# Antibody Fv variants against a family 25 carbohydrate binding module

The target was a carbohydrate binding module family 25 domain-containing protein.

Target sequence: MIQGWSDTPKGVEVRPAGFNEVNIIYNGLLAKSGADQVYLHCGFGDPKNWQNVNTIKMERTQRGWESTLRMQNGMMSFCFKDSANNWDNNNGYNWTVRA

Starting Fv, numbered sequentially along each chain: VH: EVQLVQSGAEVKKPGSSVKVSCKASGYTFTRYAHSWVRQAPGQGLEWMGEIVLFFNATYYAQKFQGRVTITADESTSTAYMELSSLRSEDTAVYYCARNSLVAGGFPYWGQGTLVTVSS VL: NFMLTQPHSVSESPGKTVTISCTRSSGSISSVSVQWYQQRPGSAPTTVIYRNSNRPSGVPDRFSGSIDSSSNSASLTISGLKTEDEADYYCQSYDDSVLEWVFGGGTKLTVL

Predicted structure:
């Protein structure tokens, strides 16, 4: 099943959220730069060739920007964007979660 | 230092295609999105599209959909823009630009490439 | 789709202050950050303001940017005008409903 982790310096946290779900919490560069809306931009499969790409509007909560989503089998790659086409892509590496 | 160096000026006939190159240096090419912007003589700036290399996607302005193709060669750190079915209205200076990731907009621009379309 | 409307031209004397407006036609100007570019004849554009009000390194502090939600506009203000400020100025924002960058029509600044 999904293992939680955090990248505290970059403001990214992944928590298991019940059966086959993950909760992603974001407080990174876009949030610190005053973004009015943050989106989770994610895809599955090969990290160098994303499949089923989706852009998910995140919710502002007391913990930061959050989204809960159901995992597909394999690896999910993700980064963040705001409504002004700014990106936080972990210096081009993105982040990953294994199912 | 960040540099974007574009290919030289071109003269084209109506109905043909043009492909402009933009060679990047001074940064990791694949970390960024790159945009193409044109400017007809005496006119304003007009965004054409972008390539987002950190997940390998392209986005086109609706006005150019079907006529513009944006590509990149990672091994040479070079972006390309090809515009087909050229018309006299396509006479313009074509710029490549590197998008900002966090700061917004386009902090770095190439020198521009004049494309003249005449019969 | 929204448009960004700028005055076609503005002029003012050296040492004075000029303000260039950028009005958004639909949706809120406050929802997406605004950039400003300066373009001198024969040259590529350069950034003078990003994210509404920030100056890149090397841009004089007499350049400032602001947002006015009541008029749904952004403004570039240049105080202490110098003859080298004579150029075209463009605002820019992003339309996330159609995934396109949008430029204003441009403003020619003449310093008399």
């Amino acid at each position: 099943m999904i293992q939680g982790w955090s990248d505290t310096p970059k403001g990214v946290e992944v928590r298991p959220a019940g059966f086959n779900e993950v909760n992603i919490i974001y407080n990174g560069l876009l949030a610190k730069s005053g973004a009015d809306q943050v989106y989770l931009h994610c895809g599955f499969g090969d990290p160098k060739n994303w499949q089923n790409v989706n852009t998910i509007k995140m919710e502002r909560t007391q913990r930061g920007w959050e989204s809960t989503l159901r995992m597909q089998n394999g690896m999910m790659s993700f980064c963040f964007k705001d409504s002004a086409n700014n990106w936080d892509n972990n210096n081009g590496y993105n982040w990953t979660v294994r199912a | 230092e960040v540099q974007l160096v574009q290919s030289g000026a071109e003269v084209k006939k109506p109905g043909s295609s043009v492909k402009v190159s933009c060679k990047a240096s001074g940064y990791t090419f694949t970390r960024y999105a790159h945009s193409w912007v044109r400017q007809a003589p005496g006119q304003g700036l007009e965004w054409m599209g972008e390539i987002v290399l950190f997940f390998n996607a392209t986005y086109y302005a609706q006005k150019f959909q079907g006529r513009v193709t944006i590509t990149a060669d990672e091994s040479t750190s070079t972006a390309y823009m090809e515009l087909s079915s050229l018309r006299s209205e396509d006479t313009a200076v074509y710029y490549c630009a590197r998008n900002s990731l966090v700061a917004g907009g386009f902090p770095y621009w190439g020198q521009g490439t004049l494309v003249t379309v005449s019969s | 789709n929204f448009m960004l409307t700028q005055p076609h031209s503005v002029s003012e004397s050296p040492g004075k202050t000029v303000t260039i407006s950028c009005t958004r036609s639909s949706g809120s100007i406050s929802s997406v950050s605004v950039q400003w570019y300066q373009q001198r004849p024969g040259s590529a554009p350069t950034t003078v303001i990003y994210r509404n009000s920030n100056r890149p390194s090397g841009v004089p502090d007499r350049f400032s940017g602001s947002i006015d939600s009541s008029s749904n506009s952004a403004s570039l203000t240049i105080s202490g005008l110098k003859t080298e400020d004579e150029a075209d100025y463009y605002c820019q924002s992003y339309d996330d409903s159609v995934l396109e960058w949008v430029f204003g029509g441009g403003t020619k600044l003449t310093v008399l």

All structures and binding outcomes here were computed, and none was measured in an experiment.

## Design 1: VL D96F

VL D96 in CDR-L3, which rested against target S83, was swapped for phenylalanine. The calculation strongly disfavored this design. It gave no reliable binding pose, perhaps because a bulky nonpolar ring was a poor partner for the small, polar serine.

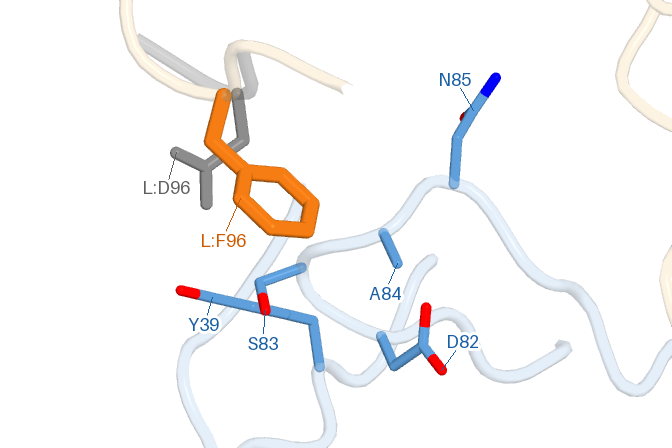
VL D96F overlaid on the parent pose near target Y39 and S83, with the old side chain gray, the new one orange and target residues blue. Throughout, dashed lines are the polar contacts of just the one model drawn; the text follows the consensus of the predictions, so the two can differ.

## Design 2: VL S33Y

Tyrosine replaced VL S33, a CDR-L1 residue that grazed target A84 and N86. The swap was heavily disfavored, and the Fv could not be placed with confidence. A residue with little contact may still occupy a space too tight for an aromatic ring.

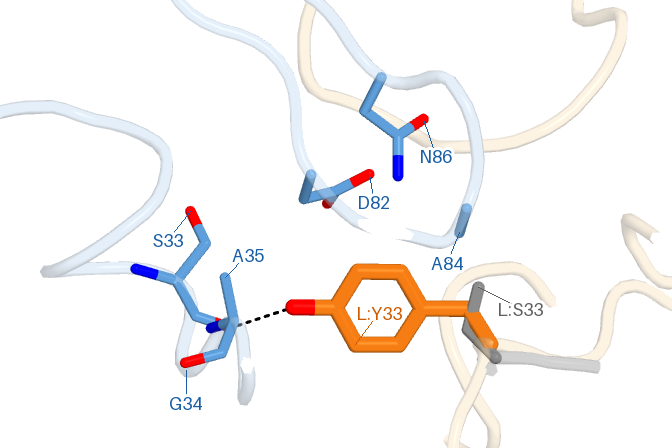
VL S33Y beside target D82, A84 and N86.

## Design 3: VH F54L

VH F54 in CDR-H2 lay against target C79, W87 and N89, and its backbone hydrogen-bonded to target N94. Leucine here was disfavored by a wide margin. The pose became uncertain, suggesting that hydrophobicity alone could not stand in for the broad, flat ring.

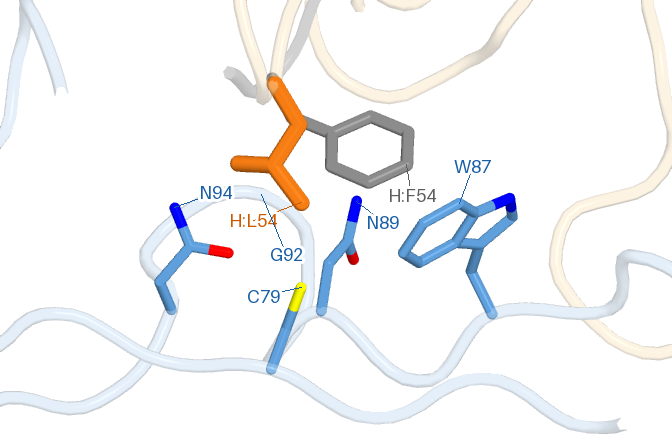
VH F54L overlaid on the parent pose, with target C79, W87, N89 and N94.

## Design 4: VL R51N

In CDR-L2, VL R51 touched the helical target residue S33 and hydrogen-bonded to its backbone. The calculation strongly disfavored asparagine in its place and found no dependable pose. The shorter, neutral side chain probably could not reach the helix.

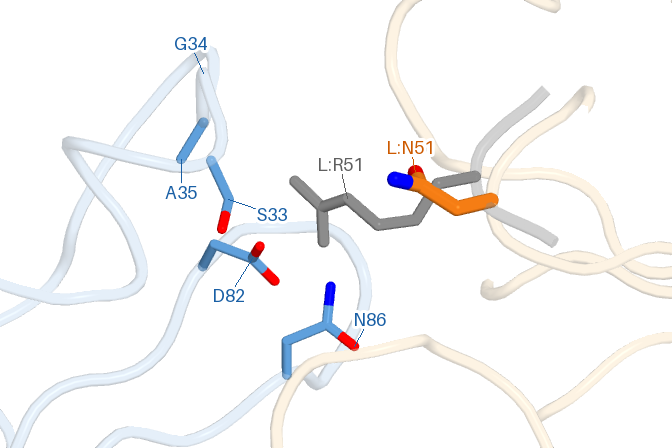
VL R51N near target S33, G34 and A35.

## Design 5: VH N99D

VH N99 in CDR-H3, only lightly in contact with target N85, became aspartate. This design was sharply disfavored, with no convincing complex. The light contact did not explain so large an effect, though a new negative charge or the loss of a hydrogen-bond donor might have unsettled the loop.

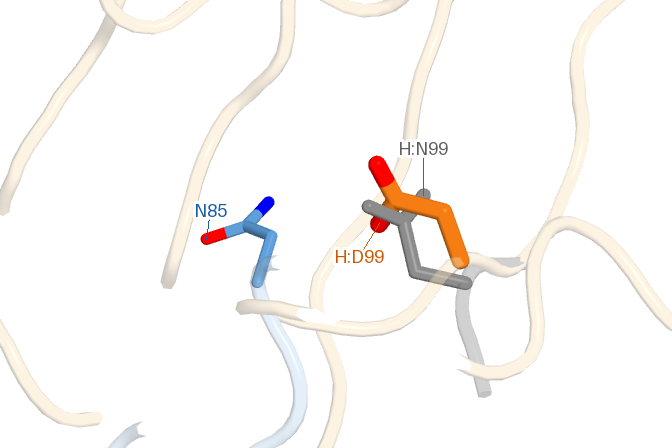
VH N99D overlaid on the parent pose beside target N85.

## Design 6: VH S100Q

Glutamine replaced VH S100, a CDR-H3 residue with no consistent target contact. The swap was disfavored, though less severely than the preceding ones. Its pose was uncertain, and the contacts offered no explanation.

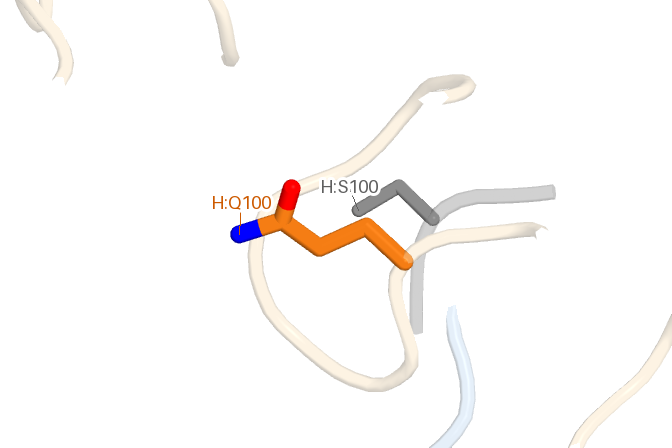
VH S100Q, with no target residue near enough to draw.

## Design 7: VH F54V

This design put valine at VH F54, whose ring met target C79, W87 and N89. It was strongly disfavored by the calculation and had no trustworthy pose. Together with the leucine result, this suggested that smaller aliphatic side chains could not cover the patch.

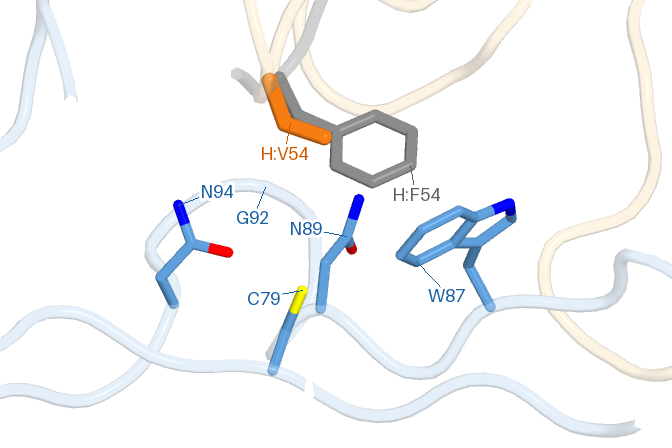
VH F54V with target C79, W87 and N89.

## Design 8: VH E50L

VH E50 in CDR-H2, a hydrogen-bond partner of target N85, was changed to leucine. The calculation heavily disfavored the swap and did not settle on a pose. Leucine's side chain cannot accept a hydrogen bond, so the target amide probably lost an important partner.

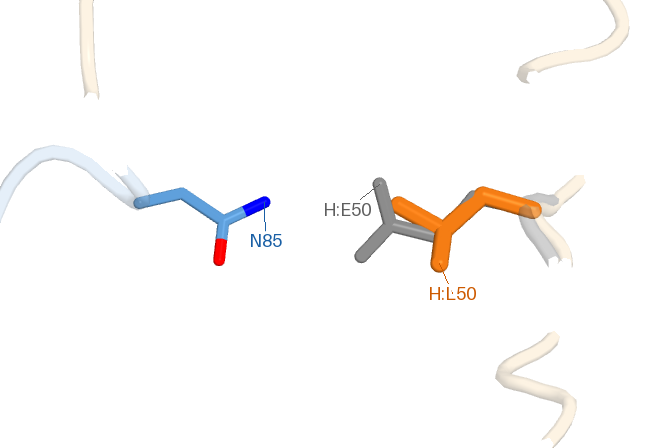
VH E50L overlaid on the parent pose next to target N85.

## Design 9: VH A33P

VH A33 in CDR-H1 had no lasting contact with the target and was swapped for proline. The calculation favored this design, which replaced the starting Fv as the parent sequence.

The proline just brushed target W87. Meanwhile, VL S31 lost its backbone hydrogen bond to target S83, and VL V32 came away from target S83 and A84. These contacts did not account for the gain. Proline restricts the backbone and may have held CDR-H1 in a suitable shape.

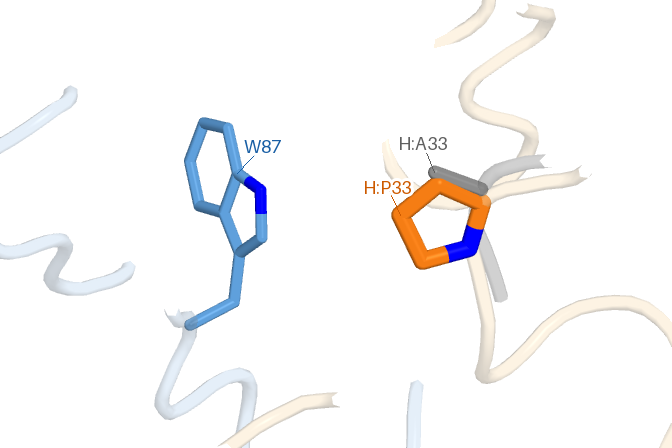
VH A33P beside target W87.

## Design 10: VL Y94Q

Glutamine replaced VL Y94 in CDR-L3, whose ring leaned on target A84 and N85. Against the new parent sequence, the design was strongly disfavored. No reliable pose emerged. Glutamine kept some hydrogen-bonding ability, so the missing aromatic surface was the likelier cause.

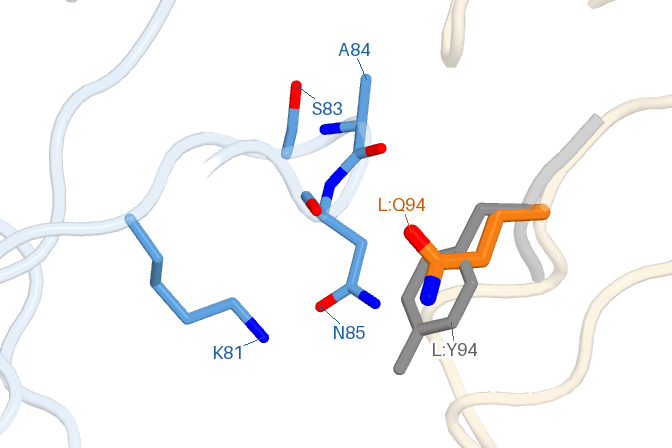
VL Y94Q overlaid on the parent pose, with target A84 and N85.

## Design 11: VL W101Y

VL W101 in CDR-L3 sat against target N85 and was changed to tyrosine. The swap was favored by the calculation and carried forward.

Tyrosine kept that contact and added a hydrogen bond to N85, which probably made it the better match for a polar amide. Elsewhere, VH F55 gained contact with target C79, VL V32 with target A84, and VL D96 with target S83, while VH L101 stopped packing against target W87.

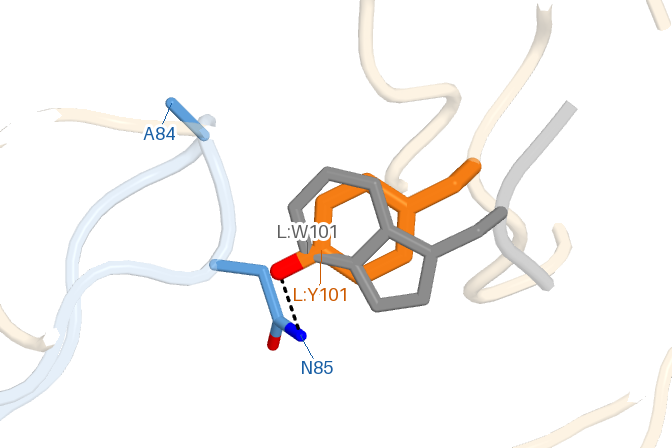
VL W101Y with target A84 and N85.

## Design 12: VH F55I / VL V32S

VH F55 in CDR-H2, which touched target H41, W50, C79 and W87, became isoleucine. In the same design, VL V32 in CDR-L1, which touched target A84, became serine. The calculation favored the pair, and both entered the parent sequence.

VH I55 retained target H41, W50 and W87, and VL S32 still met target A84. Both VH I55 and VH F54 now lacked contact with target C79, while VH V52 settled against target W87. A smaller side chain may have let CDR-H2 fit that tryptophan more closely, but neither swap was tested alone, so neither could be credited.

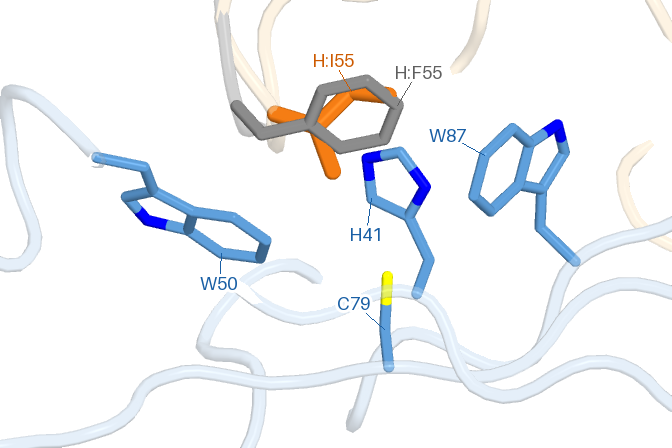
VH F55I among target H41, W50, C79 and W87.

## Design 13: VH A57E

Glutamate replaced VH A57, a CDR-H2 residue without a regular target partner. This design was favored and became the parent sequence. VH E57 hydrogen-bonded to H41 on a target strand. The longer side chain apparently brought an acceptor to a histidine that alanine could not reach.

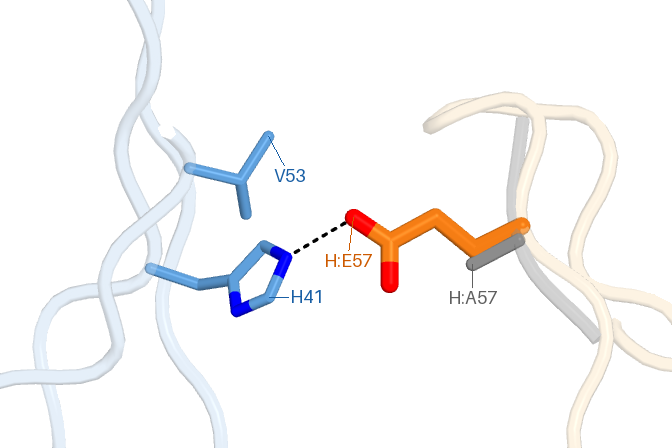
VH A57E near target H41 and V53.

## Design 14: VH E50R

VH E50, still hydrogen-bonded to target N85, was swapped for arginine. The calculation disfavored it by a large margin. Arginine only skimmed N85, and the hydrogen bond was gone. With the leucine result, this pointed to a need for a hydrogen-bond acceptor of about glutamate's size.

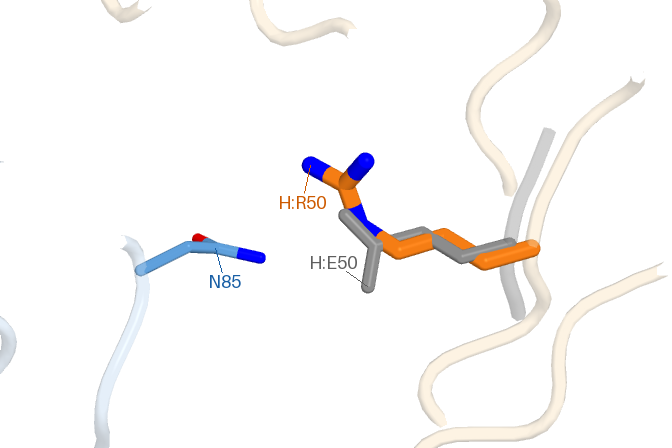
VH E50R beside target N85.

## Design 15: VH S100N

VH S100, which by now lightly touched target N86, became asparagine. The swap was neither favored nor disfavored to any clear degree, and the parent sequence stayed.

Asparagine kept the faint contact. VH L101 gained packing with target N89, and VH V102 with target L30, without a net benefit. The position may tolerate short polar side chains better than the longer glutamine, although that swap was tested in an earlier parent sequence.

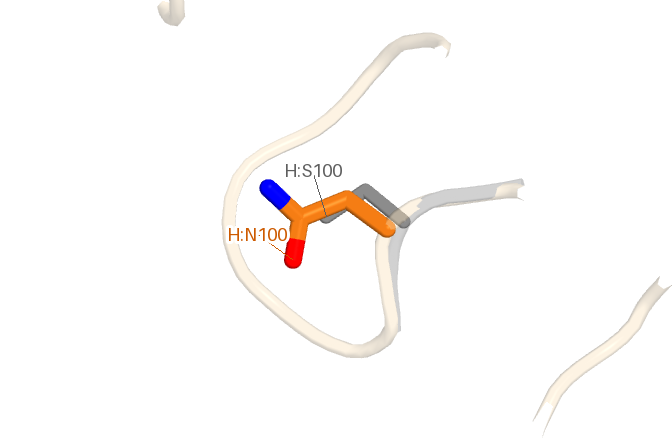
VH S100N, with no target residue within drawing range.

## Design 16: VH E57W

Tryptophan replaced VH E57, the hydrogen-bond partner of target H41. The calculation disfavored the design, so glutamate remained. The indole found no stable target contact, although VL D96 gained packing with target Y39. Like alanine, tryptophan lacked the bond to H41, which likely explained the result.

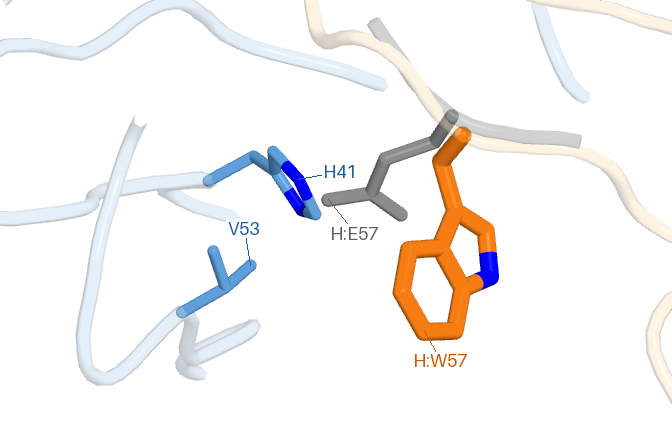
VH E57W near target H41 and V53.

## Design 17: VL S31G

VL S31 in CDR-L1, whose backbone was again hydrogen-bonded to target S83, was changed to glycine. The calculation was essentially indifferent, and serine was kept. Glycine made the same bond, consistent with an interaction that needed no side chain.

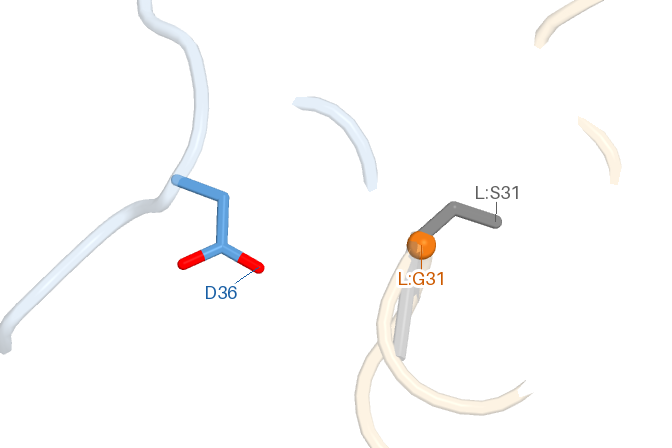
VL S31G with target D36.

## The final design

Design 13 was the best overall and was strongly favored over the start, with a confidently predicted interface. It carried VH A33P/F55I/A57E and VL V32S/W101Y.

Final sequence: VH: EVQLVQSGAEVKKPGSSVKVSCKASGYTFTRYPHSWVRQAPGQGLEWMGEIVLFINETYYAQKFQGRVTITADESTSTAYMELSSLRSEDTAVYYCARNSLVAGGFPYWGQGTLVTVSS VL: NFMLTQPHSVSESPGKTVTISCTRSSGSISSSSVQWYQQRPGSAPTTVIYRNSNRPSGVPDRFSGSIDSSSNSASLTISGLKTEDEADYYCQSYDDSVLEYVFGGGTKLTVL

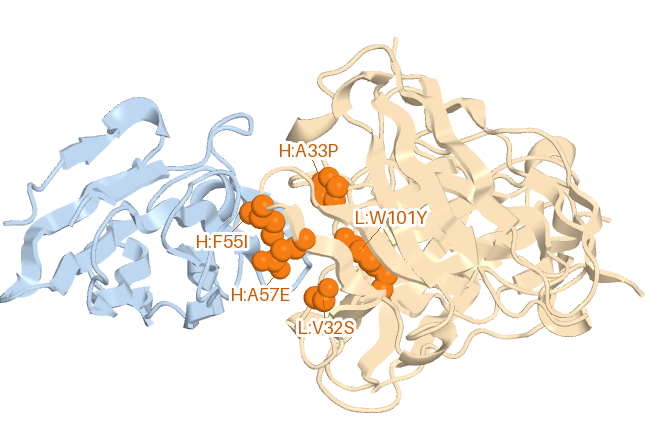
The final complex, with the target pale blue, the Fv pale orange and side chains that differ from the start as orange spheres.

## What this target wants from a binder

The predictions favored an interface centered on target N85 and W87. Around N85, they preferred an acceptor at VH E50 and tyrosines at VL 94 and 101, which both packed against it and hydrogen-bonded to it in the final model. Around W87, they preferred the aromatic ring of VH F54, flanked by the aliphatic VH V52 and I55. The isoleucine was assessed only together with VL S32.

Further out, the calculation favored long polar side chains that could reach a partner: VH E57 for target H41, and, in the starting design, VL R51 for target S33. It also preferred proline at VH 33 and asparagine over aspartate at VH 99. Backbone hydrogen bonds from VH R31, F54, L101 and G104 to target N89, N94, W87 and N86, respectively, suggested that loop shape mattered as well.

The swaps to avoid, by these predictions, were those that removed the ring at VH 54 or VL 94, put a nonpolar or positive residue at VH 50, or added aromatic bulk at VL 33, VL 96 or VH 57. Asparagine at VH 100 and glycine at VL 31 were tolerated but brought no clear gain in predicted binding.